Antibody Variants Against a Methanosarcinales Methylase

The antibody Fv covered a surface of a Methanosarcinales methylase where two strands were joined by a loop bearing a pair of phenylalanines. Charged residues flanked this loop, with leucines and an acidic segment nearby. All structures and outcomes here came from prediction rather than measurement.

Target sequence: MAPISYRNAFVSIENDVYEPAEDSFLLADVAIDRISDGMKVLEMGVGSGFVSAVVAANKNVEPTGCDINPDALECAYKNGIQVFRSNLFGGLTKKAYFDVILFNPPYLPTSEEEKLEGWLNYAFDGGVEGRDIIATFFAEVSDYLKPGGSVLLFISSLTGRREVFDIMEREGFSAYVVAETRSFFEKLMVIECKHNC

Starting design: VH: QVQLQQSGPRLVRPSQTLSLTCAISGDSITRVYSFDSWIRQSPSRGLEWLGRTGPSKSGGNEYAVSVKSRITVNPDTSRNQFTLQLNSVTPEDTALYYCARALFIGSRDKRMYWGQGTLVTVSS VL: QSALTQPASVSGSPGQSITISCTGTSSDNLKNSYVTWYQQHPDKAPKVLLYYDSRRPSGVSSRFSGSKSGNTASLTISGLQAEDQADYHCSSLTDDDEVVFGGGTKLTVL

Folding the sequences together gives this model.
Amino acid sequence: MAPISYRNAFVSIENDVYEPAEDSFLLADVAIDRISDGMKVLEMGVGSGFVSAVVAANKNVEPTGCDINPDALECAYKNGIQVFRSNLFGGLTKKAYFDVILFNPPYLPTSEEEKLEGWLNYAFDGGVEGRDIIATFFAEVSDYLKPGGSVLLFISSLTGRREVFDIMEREGFSAYVVAETRSFFEKLMVIECKHNC
Amino acid sequence: QVQLQQSGPRLVRPSQTLSLTCAISGDSITRVYSFDSWIRQSPSRGLEWLGRTGPSKSGGNEYAVSVKSRITVNPDTSRNQFTLQLNSVTPEDTALYYCARALFIGSRDKRMYWGQGTLVTVSS
Amino acid sequence: QSALTQPASVSGSPGQSITISCTGTSSDNLKNSYVTWYQQHPDKAPKVLLYYDSRRPSGVSSRFSGSKSGNTASLTISGLQAEDQADYHCSSLTDDDEVVFGGGTKLTVL
């Protein structure tokens, strides 16, 4: 597997781990613009550790990553990221701790017959319309943010911007699109979300 | 193996409604991370996107501004198909009409399937 | 008027390289939008050749490459072969969620 170099970061991608792509690049670019030195940063669904590695290469922070997939955790660890196993917030113990939580919700596997027989069967499933995991995340995330902390969320237009904003609003978050790019059939977006309390 | 099969009339009179159907086999129309589109092609205008379903198939359709007042794209989940209705047609709507399905399999794999095309002539 | 401008035709001999341009008619069309390229043989539906400016789907030859600088995207075909004779279309998504296509370029292999 060929390594990836991006914005001063250098990562190697193992088999059966999500390869960084345009979603990862957009989220990483926003993350290095929005994260300040010394912040406490969590990447929910750390994958290969690519976004965390880009942050660590450009800011004086050491992001922590979590994932349910042990292959992802091993890959991220080999790329220099502090990791732990968690299904969303189930493995977290520290409340009101993070300044920024990064989240790129999972997509469906590469193909239906290639739904990975390994850990992608245990990976986050976005649900029928791709929003169930986002709703679950926002129901819990505020307990783990410092006052004034924020979420950087990646979505595409496939996820439904209005519907995602409705979820966040019901959970007491203000949300703004802070980066956007366009592709043939979709818009890729990063949303900055802040809890109103 | 996703396949799209088109059906519908090849001749429509001016002021009538053009109705075309696209049947999907090998996949469910309700699959998330998909868009189903109508695209037409003519010598004078080339390829022209007309509109698409929303991601939920229950709303949120997008239509090209040039036809927005006359077009409807309807998914039919019970028949695993989607339709085009274009009202008040004129001879300028004469074109080869395609349906297309775009699938997004992760951020690195985009697949697009096209129907066989239906040449529709609008004339008296 | 297409929002994207392509040359009407290009030609080349087998083994040569050719480049097809796609330029936004407004100065901003392609700066924040990825371009998709389609190949269309006679009497066939288009097929995706490149997306995200330069990413090849599985099964597309590495002889096809793409780039974008500012408001102009380019498709380059190296090692030109007879089967490359086709129409080539560029496409992007506007700020208003409309899919737009270029006028198309007919490639003739001499």

Binder residues are marked VH or VL, and unmarked residues belong to the target. Numbering is sequential along each chain.

The starting sequence served as the initial working design. The first candidate carried VL N32D, changing a CDR-L1 asparagine that made a backbone hydrogen bond with Thr181. It produced no net change in predicted binding and was set aside. The aspartate kept that bond and added a main-chain bond with Arg182, suggesting that this position worked through its backbone.

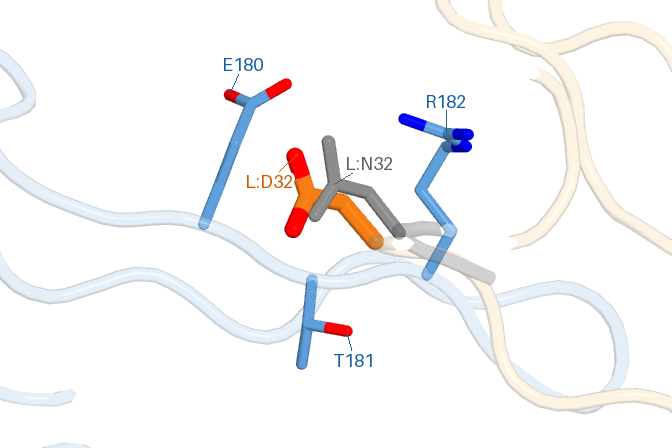
VL N32D near Thr181 and Arg182, with the old side chain gray, the new one orange and target residues blue. Here and below, any dashes link polar atoms that lie close in one sampled model; the discussion ignores those that don't recur across predictions.

The next candidate was VL N32Y/Y52N/T94L/V99L. VL Asn32 had bonded to Thr181, while VL Tyr52 in CDR-L2 lay against Glu22 and Ser183 and hydrogen-bonded to Glu186. In CDR-L3, VL Thr94 grazed Arg182 and Lys187, and VL Val99 touched Phe184 and Phe185. With these changes, the target was predicted to be engaged far better, and this became the working design. The binder shifted, with VL Asn52 hydrogen-bonding to Glu22 and Ser183, VL Tyr32 pairing backbones with Arg182, and VL Leu99 resting on Phe185. VL Leu94 stayed peripheral. A short amide may have suited the polar site, and leucine the aromatic ring, but no change could be credited alone.

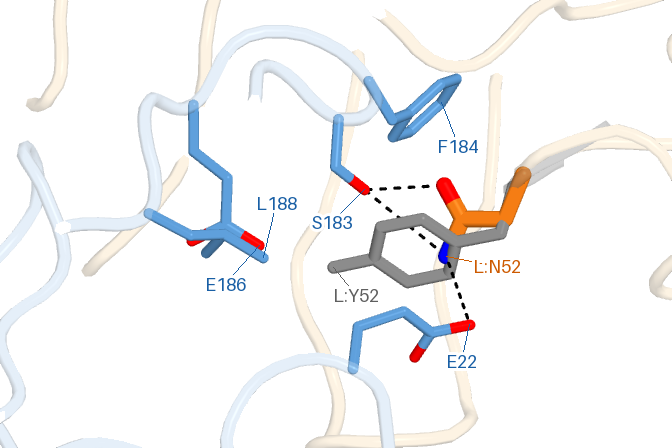
VL Y52N beside Glu22, Ser183 and Glu186.

VH M112K was combined with VL R55K/L93F. VH Met112 had touched Phe185, VL Arg55 had formed a salt bridge with Glu22, and VL Leu93 had contacted Arg182, Phe185 and Glu186. The computed outcome was strongly negative for binding, and the candidate was dropped. The binder could not be placed reliably, so no contacts were available to explain the loss.

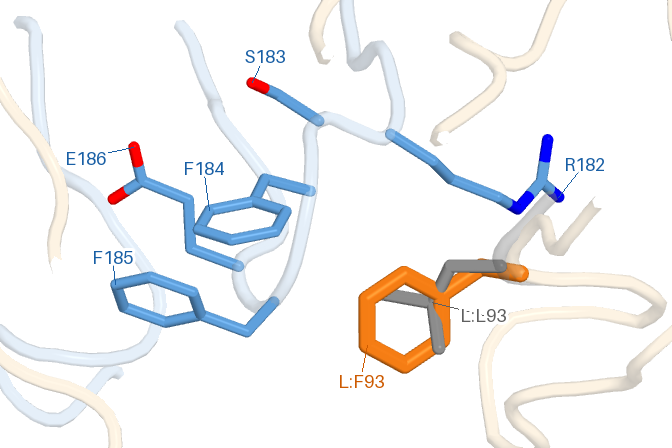
VL L93F near Arg182, Phe185 and Glu186.

Another candidate joined VH V32L/F35I to VL Y34K/N52H. VH Val32 had touched Asp125, and VH Phe35 had met Leu158 and Phe185. VL Tyr34 lay across Glu22, Thr181 and Ser183, while VL Asn52 bonded to Glu22 and Ser183. The set underperformed the working design in prediction and was discarded. In a shifted pose, VH Ile35 and VL His52 retained their partners, but VH Leu32 only skimmed the target. VL Lys34 kept a backbone bond with Arg182 while losing Glu22 and Thr181, so removing the broad tyrosine ring was one plausible cost.

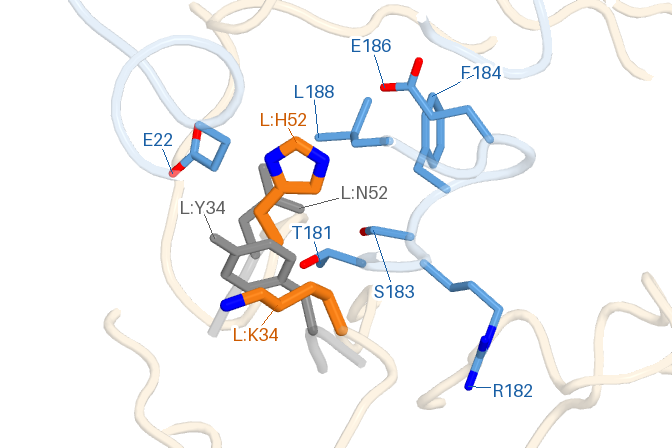
VL Y34K/N52H around Glu22, Thr181, Arg182 and Ser183.

VH S107I replaced a CDR-H3 serine that rested on Tyr18. With this change, predicted binding improved, and it entered the working design. Isoleucine reached both Tyr18 and Ala21, and neighboring VH Arg108 gained a hydrogen bond to the Glu19 backbone. The larger nonpolar side chain probably covered this patch more fully.

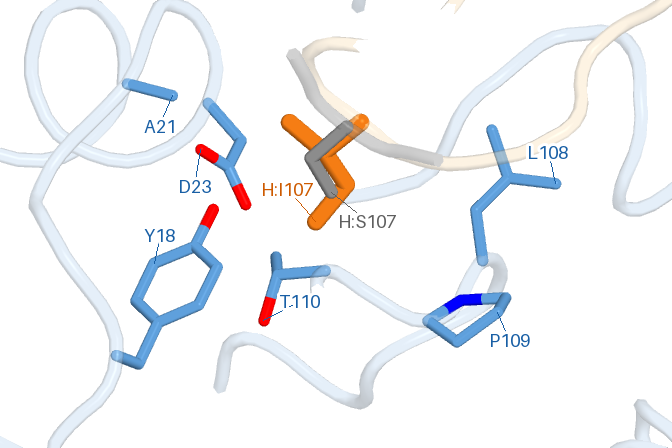
VH S107I beside Tyr18 and Ala21.

VH I107L with VL R55E/L99W then altered that isoleucine, the arginine paired with Glu22 and the leucine on Phe185. Introduced into the working design, they produced a large loss in predicted binding and were not kept. VH Leu107 traded Ala21 for Pro109 and Thr110, and VL Trp99 still touched Phe185. VL Glu55 put a negative charge beside Glu22, making repulsion a likely contributor.

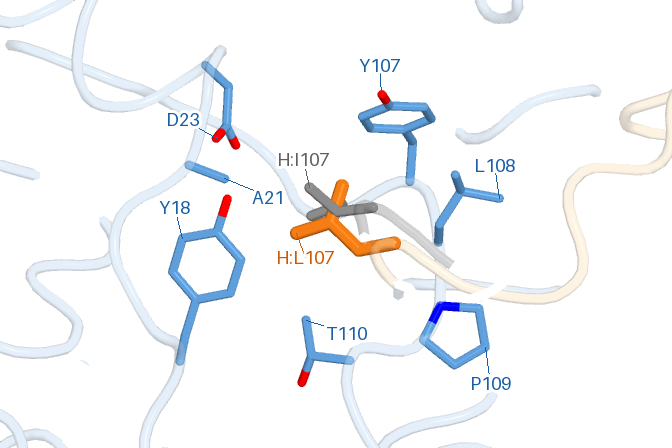
VH I107L among Tyr18, Ala21, Pro109 and Thr110.

The following candidate carried VH G106A/R108K and VL S33R. VH Gly106 had lacked a consistent partner, VH Arg108 had bonded to the Glu19 backbone, and VL Ser33 had hydrogen-bonded to Arg182. The modelled target was engaged less well, so the working design stood. VH Ala106 touched Pro109 and Ser111, and VH Lys108 formed a salt bridge with Glu19. VL Arg33, however, brought positive charge against Arg182, which lost its backbone bond with VL Tyr32. That disturbance may have outweighed the new contacts.

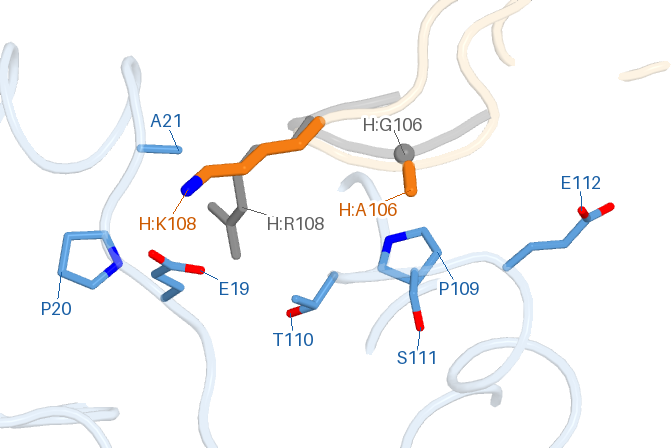
VH G106A/R108K near Glu19, Pro109 and Ser111.

VH K110V changed a CDR-H3 lysine that leaned on Phe184 and formed a salt bridge with Glu186. The computed effect on binding was negative, and lysine was retained. Valine still touched Phe184 but could not pair with the glutamate, and VH Arg108 lost its hold on Glu19. Lysine apparently supplied both a hydrocarbon stem for the ring and a charged tip for the acid.

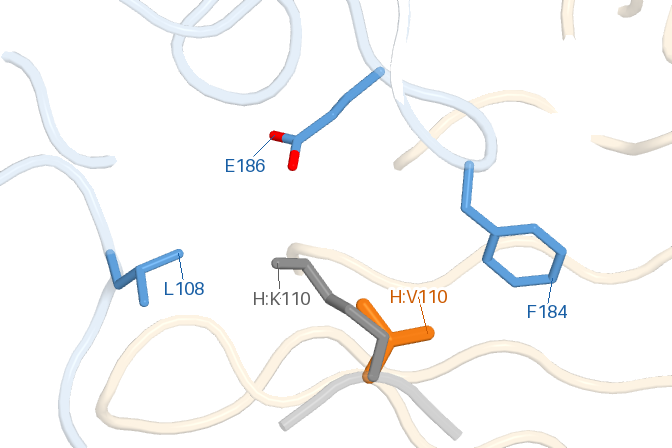
VH K110V beside Phe184 and Glu186.

VH R111K/M112E was tried with VL Y32N. VH Arg111 had brushed Phe184, VH Met112 had touched both Phe184 and Phe185, and VL Tyr32 had paired backbones with Arg182. This set roughly matched the working design in prediction and was not adopted. VH Lys111 had no stable contact, VH Glu112 kept only Phe184, and VL Asn32 preserved the backbone bond. Phe185 lost several partners but gained VH Trp49 and VH Arg52, perhaps in compensation.

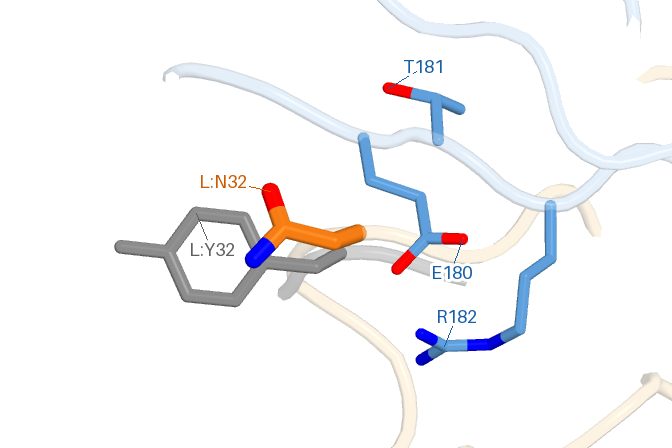
VL Y32N near Thr181 and Arg182.

VH G106A was next examined alone, at the glycine without a consistent partner. Predicted binding held about steady, and glycine stayed. Alanine again reached Pro109 and Ser111, showing that added contacts need not improve a prediction. The earlier loss involving this change therefore probably depended on VH R108K, VL S33R or both.

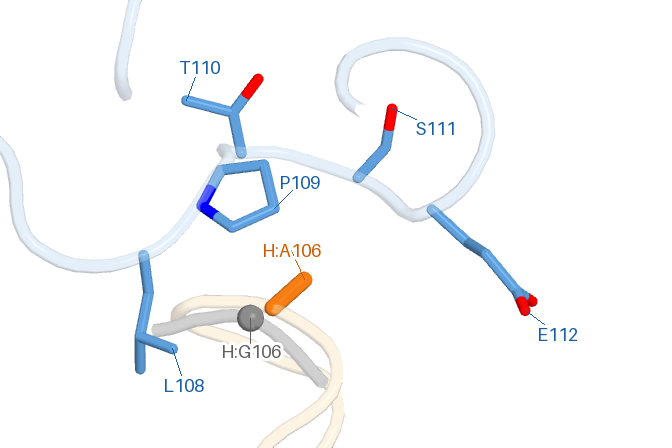
VH G106A beside Pro109 and Ser111.

VH F104V/G106S with VL Y32N revisited that glycine and the tyrosine bonded to Arg182. It also replaced VH Phe104, which had spanned Leu158, Phe184, Phe185 and Glu186. Together the changes produced a gain in predicted binding and were carried forward. VH Val104 touched only Leu158, VH Ser106 grazed Leu108, and VL Asn32 kept the backbone bond. VH Arg52 met Phe185, while VH Ile107 now lay against Glu22, Asp23 and Leu188. Removing the ring may have let CDR-H3 settle differently, though the contacts did not clearly explain the gain.

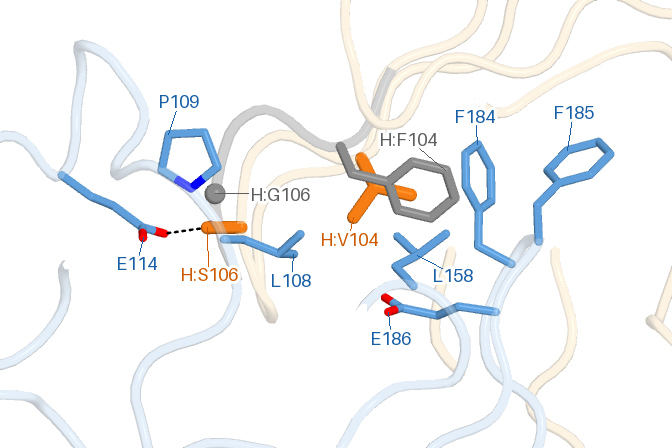
VH F104V/G106S near Leu108, Leu158, Phe184 and Phe185.

VL L93W enlarged a leucine that touched Arg182 and Phe185. The target was predicted to be engaged about as well as before, and leucine remained. Tryptophan added packing and a hydrogen bond at Phe184, but VL Leu99 lost Phe185, and Arg182 exchanged salt-bridge partners. The gains and losses seemingly cancelled.

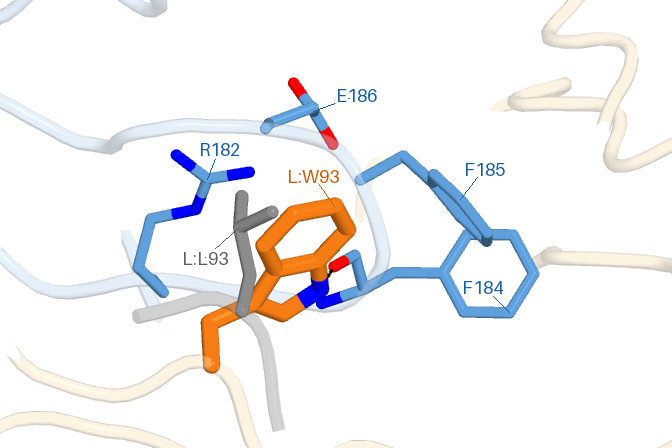
VL L93W among Arg182, Phe184 and Phe185.

VH S106K was combined with VL S33Y/R55E/L99Y. VH Ser106 had grazed Leu108, VL Ser33 had touched Arg182, VL Arg55 had paired with Glu22, and VL Leu99 had rested on Phe185. The computed outcome was sharply negative for binding, and the set was rejected. The binder moved, with VH Lys106 scarcely reaching Glu114 and VL Tyr33 remaining on Arg182. VL Tyr99 lost Phe185, and VL Glu55 again faced Glu22. Repulsion and poorer packing were both plausible causes.

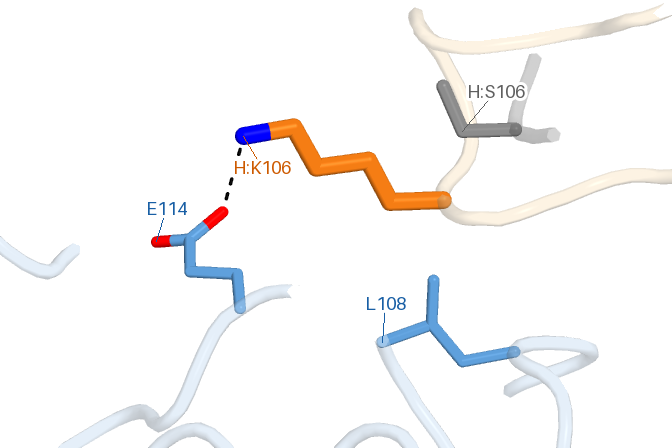
VH S106K near Leu108 and Glu114.

VH R108S shortened the arginine that lay on Glu19 and bonded to its backbone. It ranked about level with the working design in predicted binding and was not taken up. Serine only brushed Ala21 and Glu22, while VH Val104 gained Tyr107 and VH Ile107 gained Phe154. The Glu19 contact thus appeared replaceable.

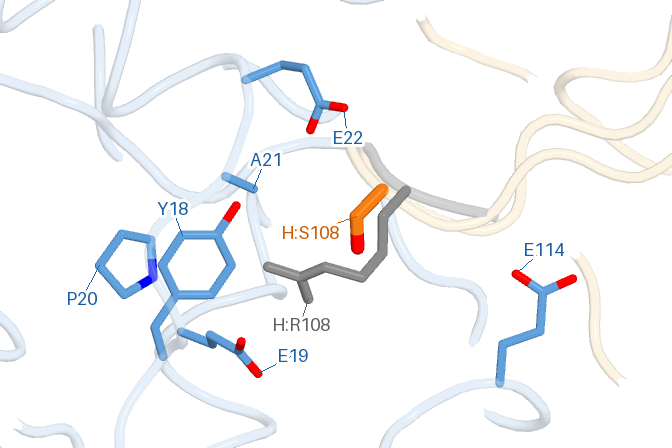
VH R108S near Glu19, Ala21 and Glu22.

The best design overall carried VH F104V/G106S/S107I and VL Y52N/T94L/V99L, with VL position 32 back at asparagine. Its interface was modelled with confidence, and its predicted binding was far better than that of the start.

Final design: VH: QVQLQQSGPRLVRPSQTLSLTCAISGDSITRVYSFDSWIRQSPSRGLEWLGRTGPSKSGGNEYAVSVKSRITVNPDTSRNQFTLQLNSVTPEDTALYYCARALVISIRDKRMYWGQGTLVTVSS VL: QSALTQPASVSGSPGQSITISCTGTSSDNLKNSYVTWYQQHPDKAPKVLLYNDSRRPSGVSSRFSGSKSGNTASLTISGLQAEDQADYHCSSLLDDDELVFGGGTKLTVL

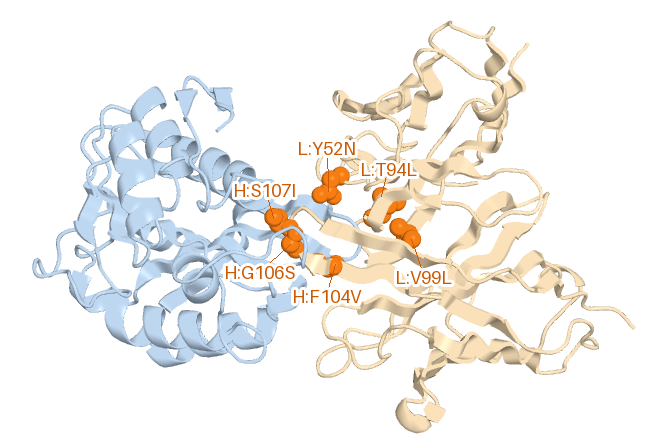
The final complex, with the target pale blue, the binder pale orange and side chains differing from the start as orange spheres.

The predictions favored nonpolar cover for Leu158, Phe184 and Phe185, supplied by VH Tyr33, VH Phe35, VH Ala102, VH Val104, VL Leu93 and VL Leu99. Alongside it, VL Asn32 and VL Tyr34 held the Arg182 backbone, VL Asn52 offered a small hydrogen-bonding group, and acidic VL Asp95 and VL Asp97 met Arg182 and Lys187. Single changes gave the clearest support to a hydrophobic isoleucine at VH 107 and a positive lysine at VH 110, facing Glu186. VL 32, VH 106 and VH 108 tolerated substitution.

On the less certain evidence of combined changes, the predictions also favored keeping the ring of VL Tyr34 and the salt bridge from VL Arg55 to Glu22. They argued for avoiding an acid at VL 55, a positive charge at VL 33 beside Arg182, and a bulky aromatic side chain at VL 99.